Biochemist: The target is transposase IS3/IS911 from Actinomycetes: MPRPYPREFRDDVVRVARNRDDGVTIEQIATDFGVHPMTLTKWMRQADVDEGAKPGKSTNDSEVSPS

The starting antibody Fv, numbered sequentially along each chain, is: VH: QVQLVQSGAEVKKPGASVKVSCKAFGYSFSLVLTHWVRQAPGQGLEWVGWIHPKYGFTNYAQKFQGRVTMTRDTSISTAYMELSRLRSDDTAVYYCARIRLTRKRSEIWGQGTMVTVSS VL: DIQMTQSPSSVSASVGDRVTIACRASESVGSLLNWYQQRPGKAPQLLIYAASSLASGVPSRFSGSGSGTDFTLTINSLQPEDFATYYCQQVYSTPGTFGGGTKLEIK

The predicted pose of the binder on its target:
Amino acid sequence: MPRPYPREFRDDVVRVARNRDDGVTIEQIATDFGVHPMTLTKWMRQADVDEGAKPGKSTNDSEVSPS
Amino acid sequence: QVQLVQSGAEVKKPGASVKVSCKAFGYSFSLVLTHWVRQAPGQGLEWVGWIHPKYGFTNYAQKFQGRVTMTRDTSISTAYMELSRLRSDDTAVYYCARIRLTRKRSEIWGQGTMVTVSS
Amino acid sequence: DIQMTQSPSSVSASVGDRVTIACRASESVGSLLNWYQQRPGKAPQLLIYAASSLASGVPSRFSGSGSGTDFTLTINSLQPEDFATYYCQQVYSTPGTFGGGTKLEIK
Repeated sequence: MPRPYPREFRDDVVRVARNRDDGVTIEQIATDFGVHPMTLTKWMRQADVDEGAKPGKSTNDSEVSPS
Repeated sequence: QVQLVQSGAEVKKPGASVKVSCKAFGYSFSLVLTHWVRQAPGQGLEWVGWIHPKYGFTNYAQKFQGRVTMTRDTSISTAYMELSRLRSDDTAVYYCARIRLTRKRSEIWGQGTMVTVSS
Repeated sequence: DIQMTQSPSSVSASVGDRVTIACRASESVGSLLNWYQQRPGKAPQLLIYAASSLASGVPSRFSGSGSGTDFTLTINSLQPEDFATYYCQQVYSTPGTFGGGTKLEIK
């Protein structure tokens, strides 16, 4: 069983999932890439946090850090 | 036209190795898993493993761990499966396949490669 | 590994009959189950994906149902070209395991 997934692989799979056609499920995409569906779900949540899908990445520091 | 073309039939003795090739045409080989499935004469389908062509990651069925090696050459869109320490119950047709659920008409199988292991 | 059990292992039927083939998973696979048809001497072909969705070009006499652990392939009004072996495969987790197959023989 392969242990690690490099960040580049995770990023590629998340990108495909985000750009999926209507009617295509996250589970189907995970299966196509040999990734467990729950693993892909976790990766998508983390990517939403990291990739500026939210302004609240920790670098929105003017509200948190500079105080 | 999308297709997978496999290398020709092989006859091997017990203890030898075999390497089967699978060349892809008409799709982005590097971004899609290549699966290997075998079928002994008169028997059912048995998953052997898959390879990510871009990253070279593999996943093998446990019964083949230590005897199978899957590789690829993305410059010629070709996947390989090598099976070592062959024995008579490895006699089978070996298929490569691209199996994608996310697109209709996305499933493609190679024509199969007969590997016969006999003393 | 998730084990897939198919039944029956073979069935003999006449043109026009309805045939039902069952597939059971050892643990839930949701709806991530494929059905394949394999004619003698040929590579398998996808019939059904996601438990109940017909693959492109598959006649409407084929249907799939089920979720979780219990799945069914039904062929309504059997035709001579349906003589083949049928396999289920779970694609929920690696390794994507196949059922043992059901050989359909036309009387």

Structural biologist: All structures and effects here come from comparing computed models of the interface, not from measurement.

Biochemist: The first step combines heavy-chain Y55→K and L101→N. What happens?

Structural biologist: Y55, in CDR-H2, rests against target E8 and F9 and hydrogen-bonds to D12. L101, in CDR-H3, contacts target Q28 and T31 and makes a backbone hydrogen bond to D32. Predicted affinity decreases sharply. The variant cannot be placed reliably, so its contacts are unknown, but disturbing two contact loops together may be too much.

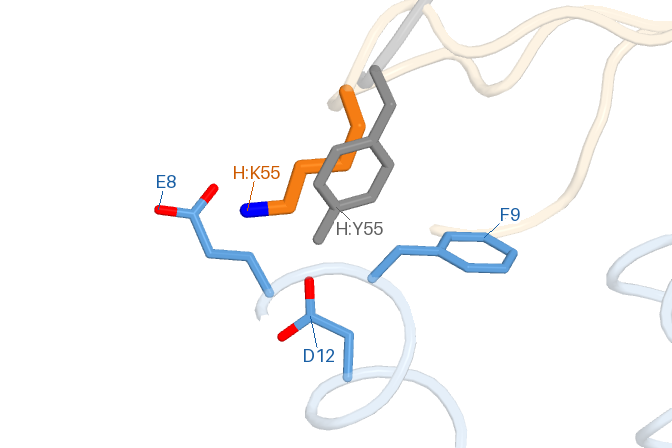
Heavy-chain Y55→K beside target E8, F9 and D12, with the old side chain gray, the new one orange and the target blue. Dashes in these pictures mark polar contacts in a single prediction; some don't hold up in repeat predictions, and the text doesn't count them.

Biochemist: What about heavy-chain Y55→D with light-chain L32→Y?

Structural biologist: Y55 is the partner of target D12, while L32, in CDR-L1, lies against target E27 and Q28. This pair is predicted to bind far more weakly, with no dependable binding geometry. An aspartate near target E8 and D12 could be repelled, though the light-chain substitution may also contribute.

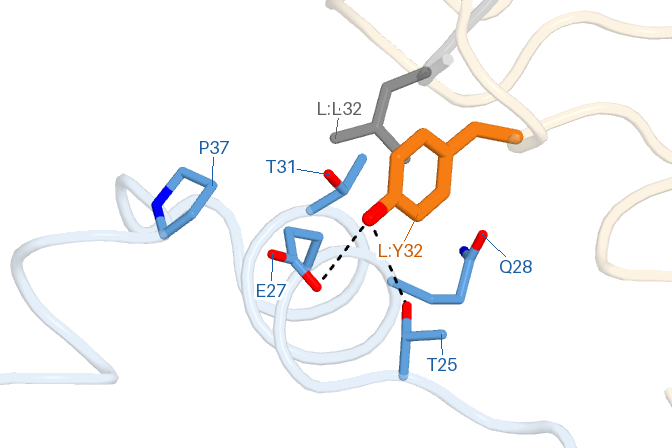
Light-chain L32→Y with target E27, Q28 and T31.

Biochemist: And heavy-chain I99→M with T102→I?

Structural biologist: Both sit in CDR-H3. I99 only grazes target D32. T102 contacts target V24, Q28, I29 and D32, bonding to D32 through both backbone and side chain. Predicted affinity is essentially unchanged, so the starting design remains the incumbent. Isoleucine keeps the backbone bond and most of the packing; its extra nonpolar surface may offset the lost hydroxyl bond.

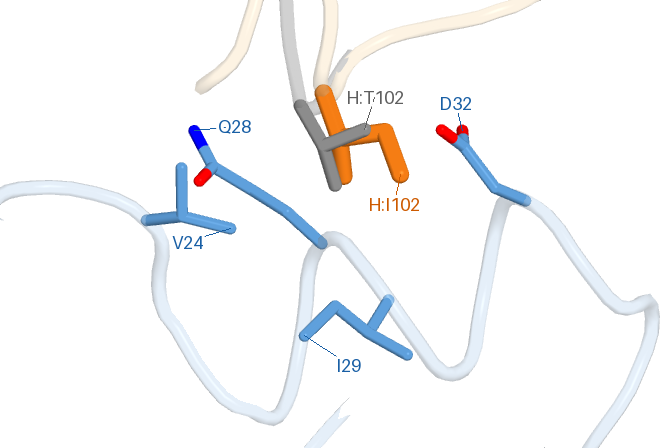
Heavy-chain T102→I among target V24, Q28, I29 and D32.

Biochemist: How do heavy-chain Y55→L and I99→F fare?

Structural biologist: Y55 engages target E8, F9 and D12, whereas I99 hardly reaches target D32. The variant comes out far behind in the prediction, and its placement is uncertain. Leucine cannot supply tyrosine's hydrogen bond, and phenylalanine might crowd CDR-H3.

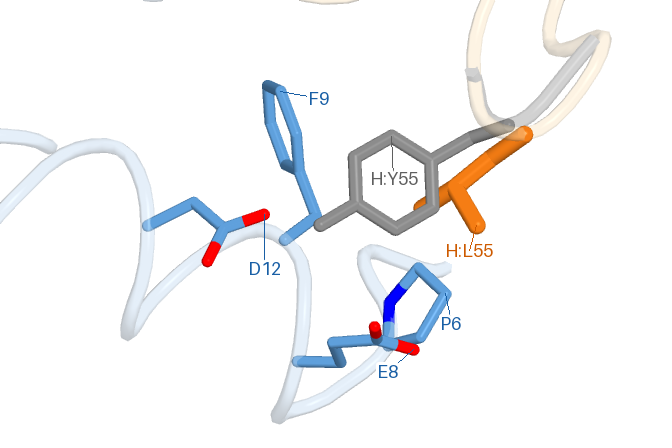
Heavy-chain Y55→L, overlaid on the incumbent's pose, near target E8, F9 and D12.

Biochemist: Suppose heavy-chain Y55→D comes with R100→K.

Structural biologist: R100, in CDR-H3, leans on target D32, and Y55 bonds to target D12. Predicted affinity decreases. No trustworthy pose emerges, but since lysine preserves the positive charge, I suspect the exchange of an aromatic ring for an acid beside acidic target residues.

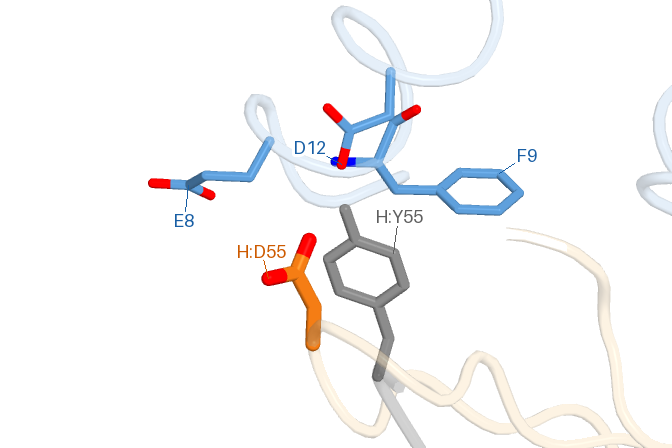
Heavy-chain Y55→D with target E8, F9 and D12.

Biochemist: What do light-chain V91→Y and Y92→L do?

Structural biologist: In CDR-L3, V91 touches target T31 and makes a backbone hydrogen bond to it, while Y92 covers target H36 and P37. The result is level with the incumbent in the prediction. Y91 still touches target T31 and L92 still meets H36, but the hydrogen bond and P37 contact disappear, as does heavy-chain R100's contact with target D32. This patch seems to tolerate different packing arrangements.

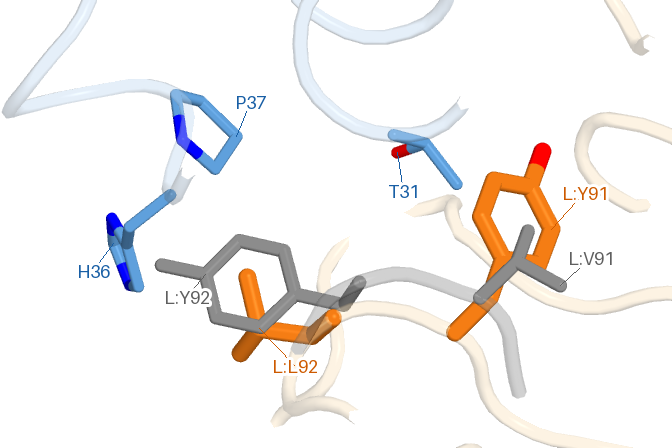
Light-chain V91→Y and Y92→L beside target T31, H36 and P37.

Biochemist: The next step is heavy-chain W50→Y with R100→Y.

Structural biologist: W50, in CDR-H2, sits against target G34, and R100 against target D32. Predicted affinity holds about steady, and neither substitution is kept. Y50 adds a hydrogen bond to the backbone of target G34, and Y100 reaches target F33 as well as D32. However, heavy-chain L101 loses its packing with target Q28 and T31, so gains and losses may cancel.

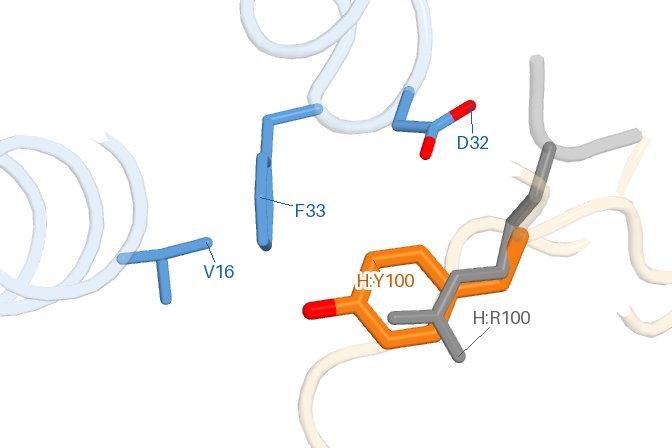
Heavy-chain R100→Y near target V16, D32 and F33.

Biochemist: And heavy-chain L33→R with Y55→N?

Structural biologist: L33, in CDR-H1, nestles against target D32 and F33, and Y55 against target E8 and F9. The design is predicted to bind much more weakly and has no convincing pose. Arginine may be hard to bury beside target F33, and asparagine lacks tyrosine's broad packing face.

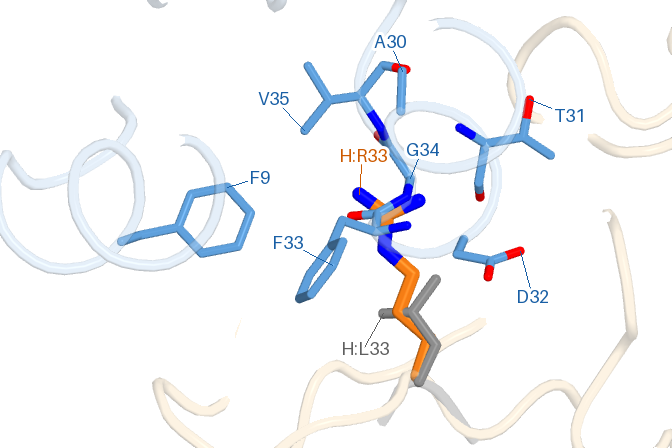
Heavy-chain L33→R, overlaid on the incumbent's pose, near target D32, F33 and G34.

Biochemist: What follows from heavy-chain F57→L and T102→S?

Structural biologist: F57, in CDR-H2, contacts target Y5, P6 and F9. T102 lies among target V24, Q28 and I29 while bonding to D32. Predicted affinity increases greatly, making this the new incumbent. Leucine keeps the same partners. Serine retains the hydrogen bonds to target D32 but sheds threonine's packing, and heavy-chain L101 loses contact with target T31. These contacts don't explain the gain. Smaller side chains might let the loops settle more comfortably, but neither substitution can be credited alone.

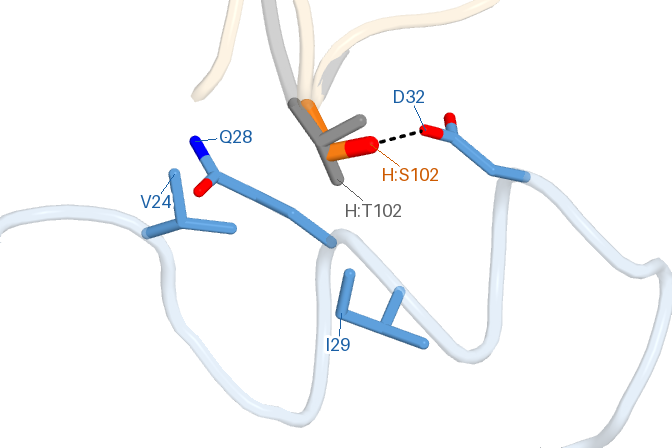
Heavy-chain T102→S with target V24, Q28, I29 and D32.

Biochemist: On that background, what about heavy-chain G56→D and L101→M?

Structural biologist: G56, in CDR-H2, has no stable target contact, and L101 now offers just its backbone bond to target D32. The pair comes out ahead in the prediction and is carried forward. D56 makes a backbone hydrogen bond with target R3, while M101 keeps the D32 bond and restores packing against target Q28 and T31. Heavy-chain K54 also regains a salt bridge to target E8, and light-chain L32 its contact with target Q28. Methionine's flexible reach may help, as may the added bond.

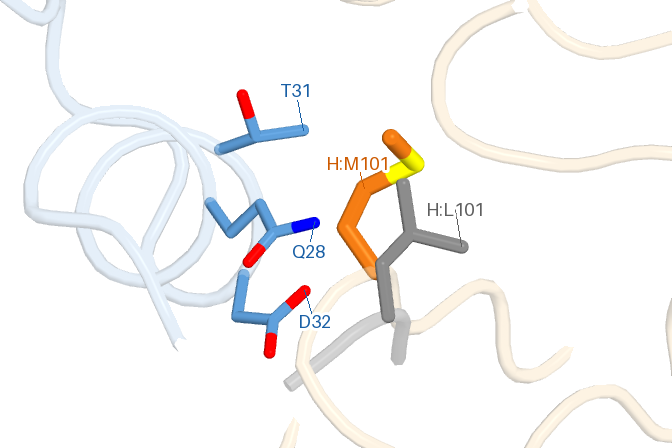
Heavy-chain L101→M beside target Q28, T31 and D32.

Biochemist: Then heavy-chain L31→D with light-chain T94→S?

Structural biologist: L31, in CDR-H1, makes no lasting contact, and T94, in CDR-L3, merely brushes target G34. There is no appreciable change in predicted affinity, so the incumbent stays. Neither new residue engages the target steadily, probably because both lie at the periphery. The contacts just regained by heavy-chain K54 and light-chain L32 drop away without evident cost.

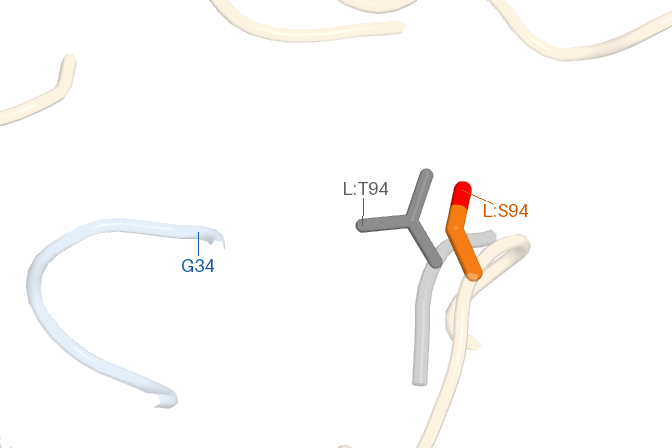
Light-chain T94→S near target G34.

Biochemist: How about heavy-chain R100→L and S106→G?

Structural biologist: Within CDR-H3, R100 rests on target D32, and S106 has no consistent target partner. This variant is predicted to bind more tightly and becomes the incumbent. L100 still rests on target D32, G106 makes no steady contact, and heavy-chain Y55 loses some packing with target D12. The contacts offer no clear explanation. A positive charge at position 100 appears unnecessary, and glycine might ease the loop's conformation.

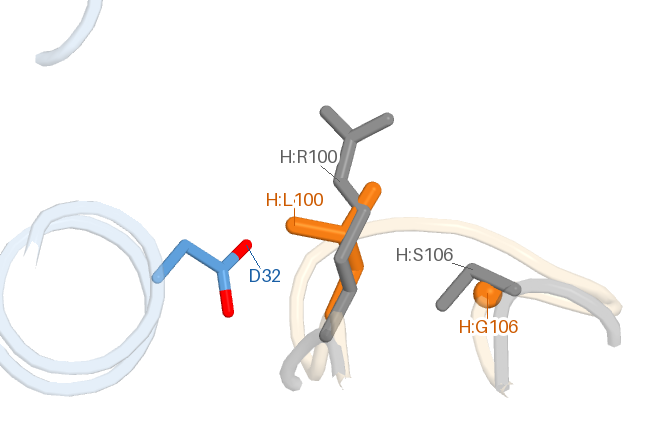
Heavy-chain R100→L and S106→G with target D32.

Biochemist: What happens with light-chain Y49→S and V91→Q?

Structural biologist: Framework residue Y49 skims target Q28, while V91 has its packing and backbone bond with target T31. The prediction is roughly a tie, leaving the incumbent in place. S49 has no steady contact, and Q91 preserves both interactions, consistent with a backbone bond that needs no particular side chain. Heavy-chain M101 and S102 pick up contacts with target Q28, and heavy-chain Y55 with target D12, to no net benefit.

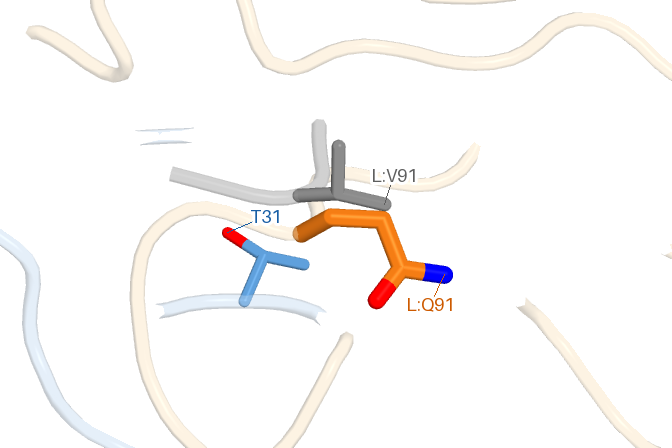
Light-chain V91→Q beside target T31.

Biochemist: And heavy-chain K54→N with S102→W?

Structural biologist: K54, in CDR-H2, forms salt bridges with target E8 and D12, and S102 hydrogen-bonds to target D32. Predicted affinity decreases steeply, and the complex has no reliable arrangement. Asparagine gives up the complementary charge, while tryptophan may be too large for a site that accepts serine, threonine and isoleucine. Either could account for the loss.

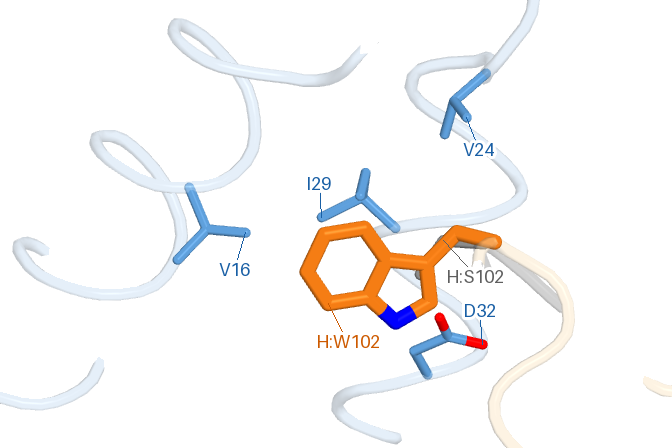
Heavy-chain S102→W, overlaid on the incumbent's pose, among target V16, V24, I29 and D32.

Biochemist: What about heavy-chain Y55→S and L57→M?

Structural biologist: Y55 still engages target E8, F9 and D12, and L57 touches target P6 and F9. In the prediction, this step comes out well behind. Serine loses tyrosine's contacts and only grazes target P6. M57 meets target Y5 and F9, and heavy-chain H52 gains contact with F9, but these apparently cannot replace the ring and its hydrogen bond. Serine's hydroxyl probably falls short of target D12.

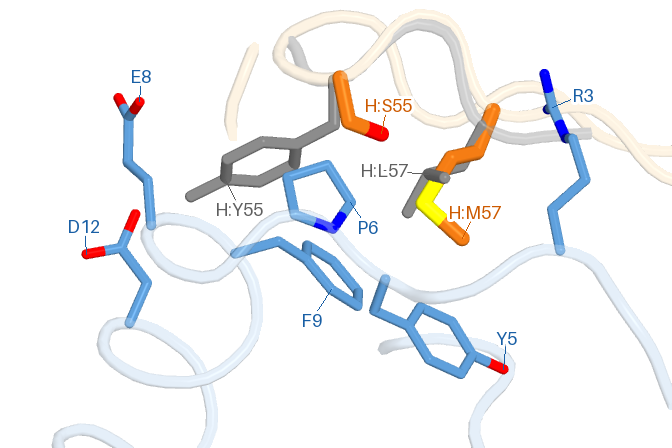
Heavy-chain Y55→S and L57→M with target Y5, P6, E8, F9 and D12.

Biochemist: Take heavy-chain Y55→K together with I99→N.

Structural biologist: Y55 sits on the target helix bearing E8, F9 and D12, and I99 has only a glancing contact with target D32. The variant is predicted to bind far more weakly. Its pose is too uncertain to read, but a positive charge near those acids seems a poor replacement for tyrosine's shape, and asparagine might also unsettle CDR-H3.

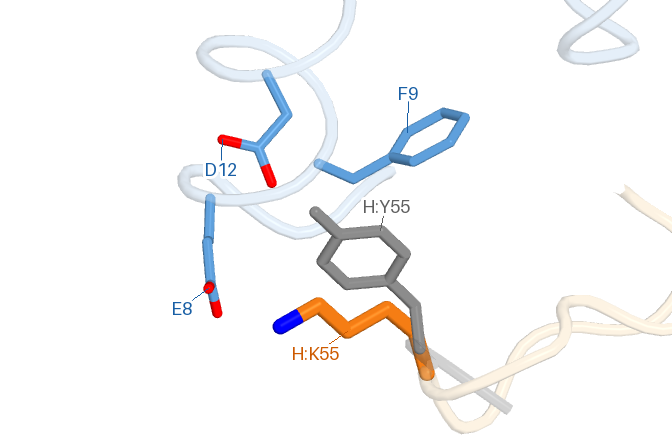
Heavy-chain Y55→K, overlaid on the incumbent's pose, beside target E8, F9 and D12.

Biochemist: And heavy-chain L100→H with light-chain L32→K?

Structural biologist: L100 contacts target D32, and L32 lies along target E27 and Q28. There is a large decrease in predicted affinity, with no credible pose to inspect. Although lysine could in principle pair with target E27, these sites may depend more on packing shape than on charge. The two effects cannot be separated.

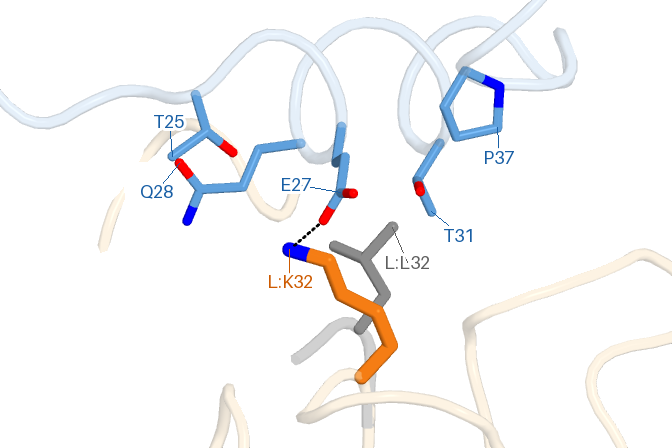
Light-chain L32→K near target E27, Q28 and T31.

Biochemist: Which design is best overall?

Structural biologist: The one carrying heavy-chain G56→D, F57→L, R100→L, L101→M, T102→S and S106→G, with the light chain unchanged. It is predicted to bind far more tightly than the starting design, and its interface is modelled with confidence.

Its sequence is: VH: QVQLVQSGAEVKKPGASVKVSCKAFGYSFSLVLTHWVRQAPGQGLEWVGWIHPKYDLTNYAQKFQGRVTMTRDTSISTAYMELSRLRSDDTAVYYCARILMSRKRGEIWGQGTMVTVSS VL: DIQMTQSPSSVSASVGDRVTIACRASESVGSLLNWYQQRPGKAPQLLIYAASSLASGVPSRFSGSGSGTDFTLTINSLQPEDFATYYCQQVYSTPGTFGGGTKLEIK

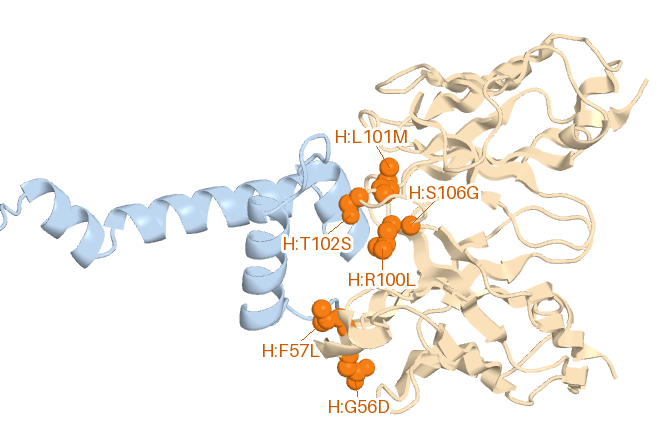
The whole final complex, with the target pale blue, the binder pale orange and side chains that differ from the start as orange spheres.

Biochemist: So what does this target want from a binder?

Structural biologist: The predictions favor two heavy-chain anchors. In CDR-H2, K54 supplies a positive charge for target E8 and D12, Y55 offers a ring to target F9 and a hydrogen bond to D12, and L57 adds nonpolar packing on target P6 and F9. In CDR-H3, they favor leucine at 100, a flexible nonpolar methionine at 101 and a small serine at 102, with the latter two hydrogen-bonding to target D32.

Around these, heavy-chain L33 and W50 cover target D32 through G34, and light-chain L32 meets target E27 and Q28. Light-chain positions 91 and 92 appear more forgiving.

Above all, the predictions argue against replacing heavy-chain Y55, since every variant lacking it falls behind. They also disfavor designs that remove the charge at heavy-chain 54, put tryptophan at heavy-chain 102 or histidine at heavy-chain 100, or swap the leucines at heavy-chain 33 and light-chain 32 for charged residues. Because the substitutions all come in pairs, each single-position preference remains an inference.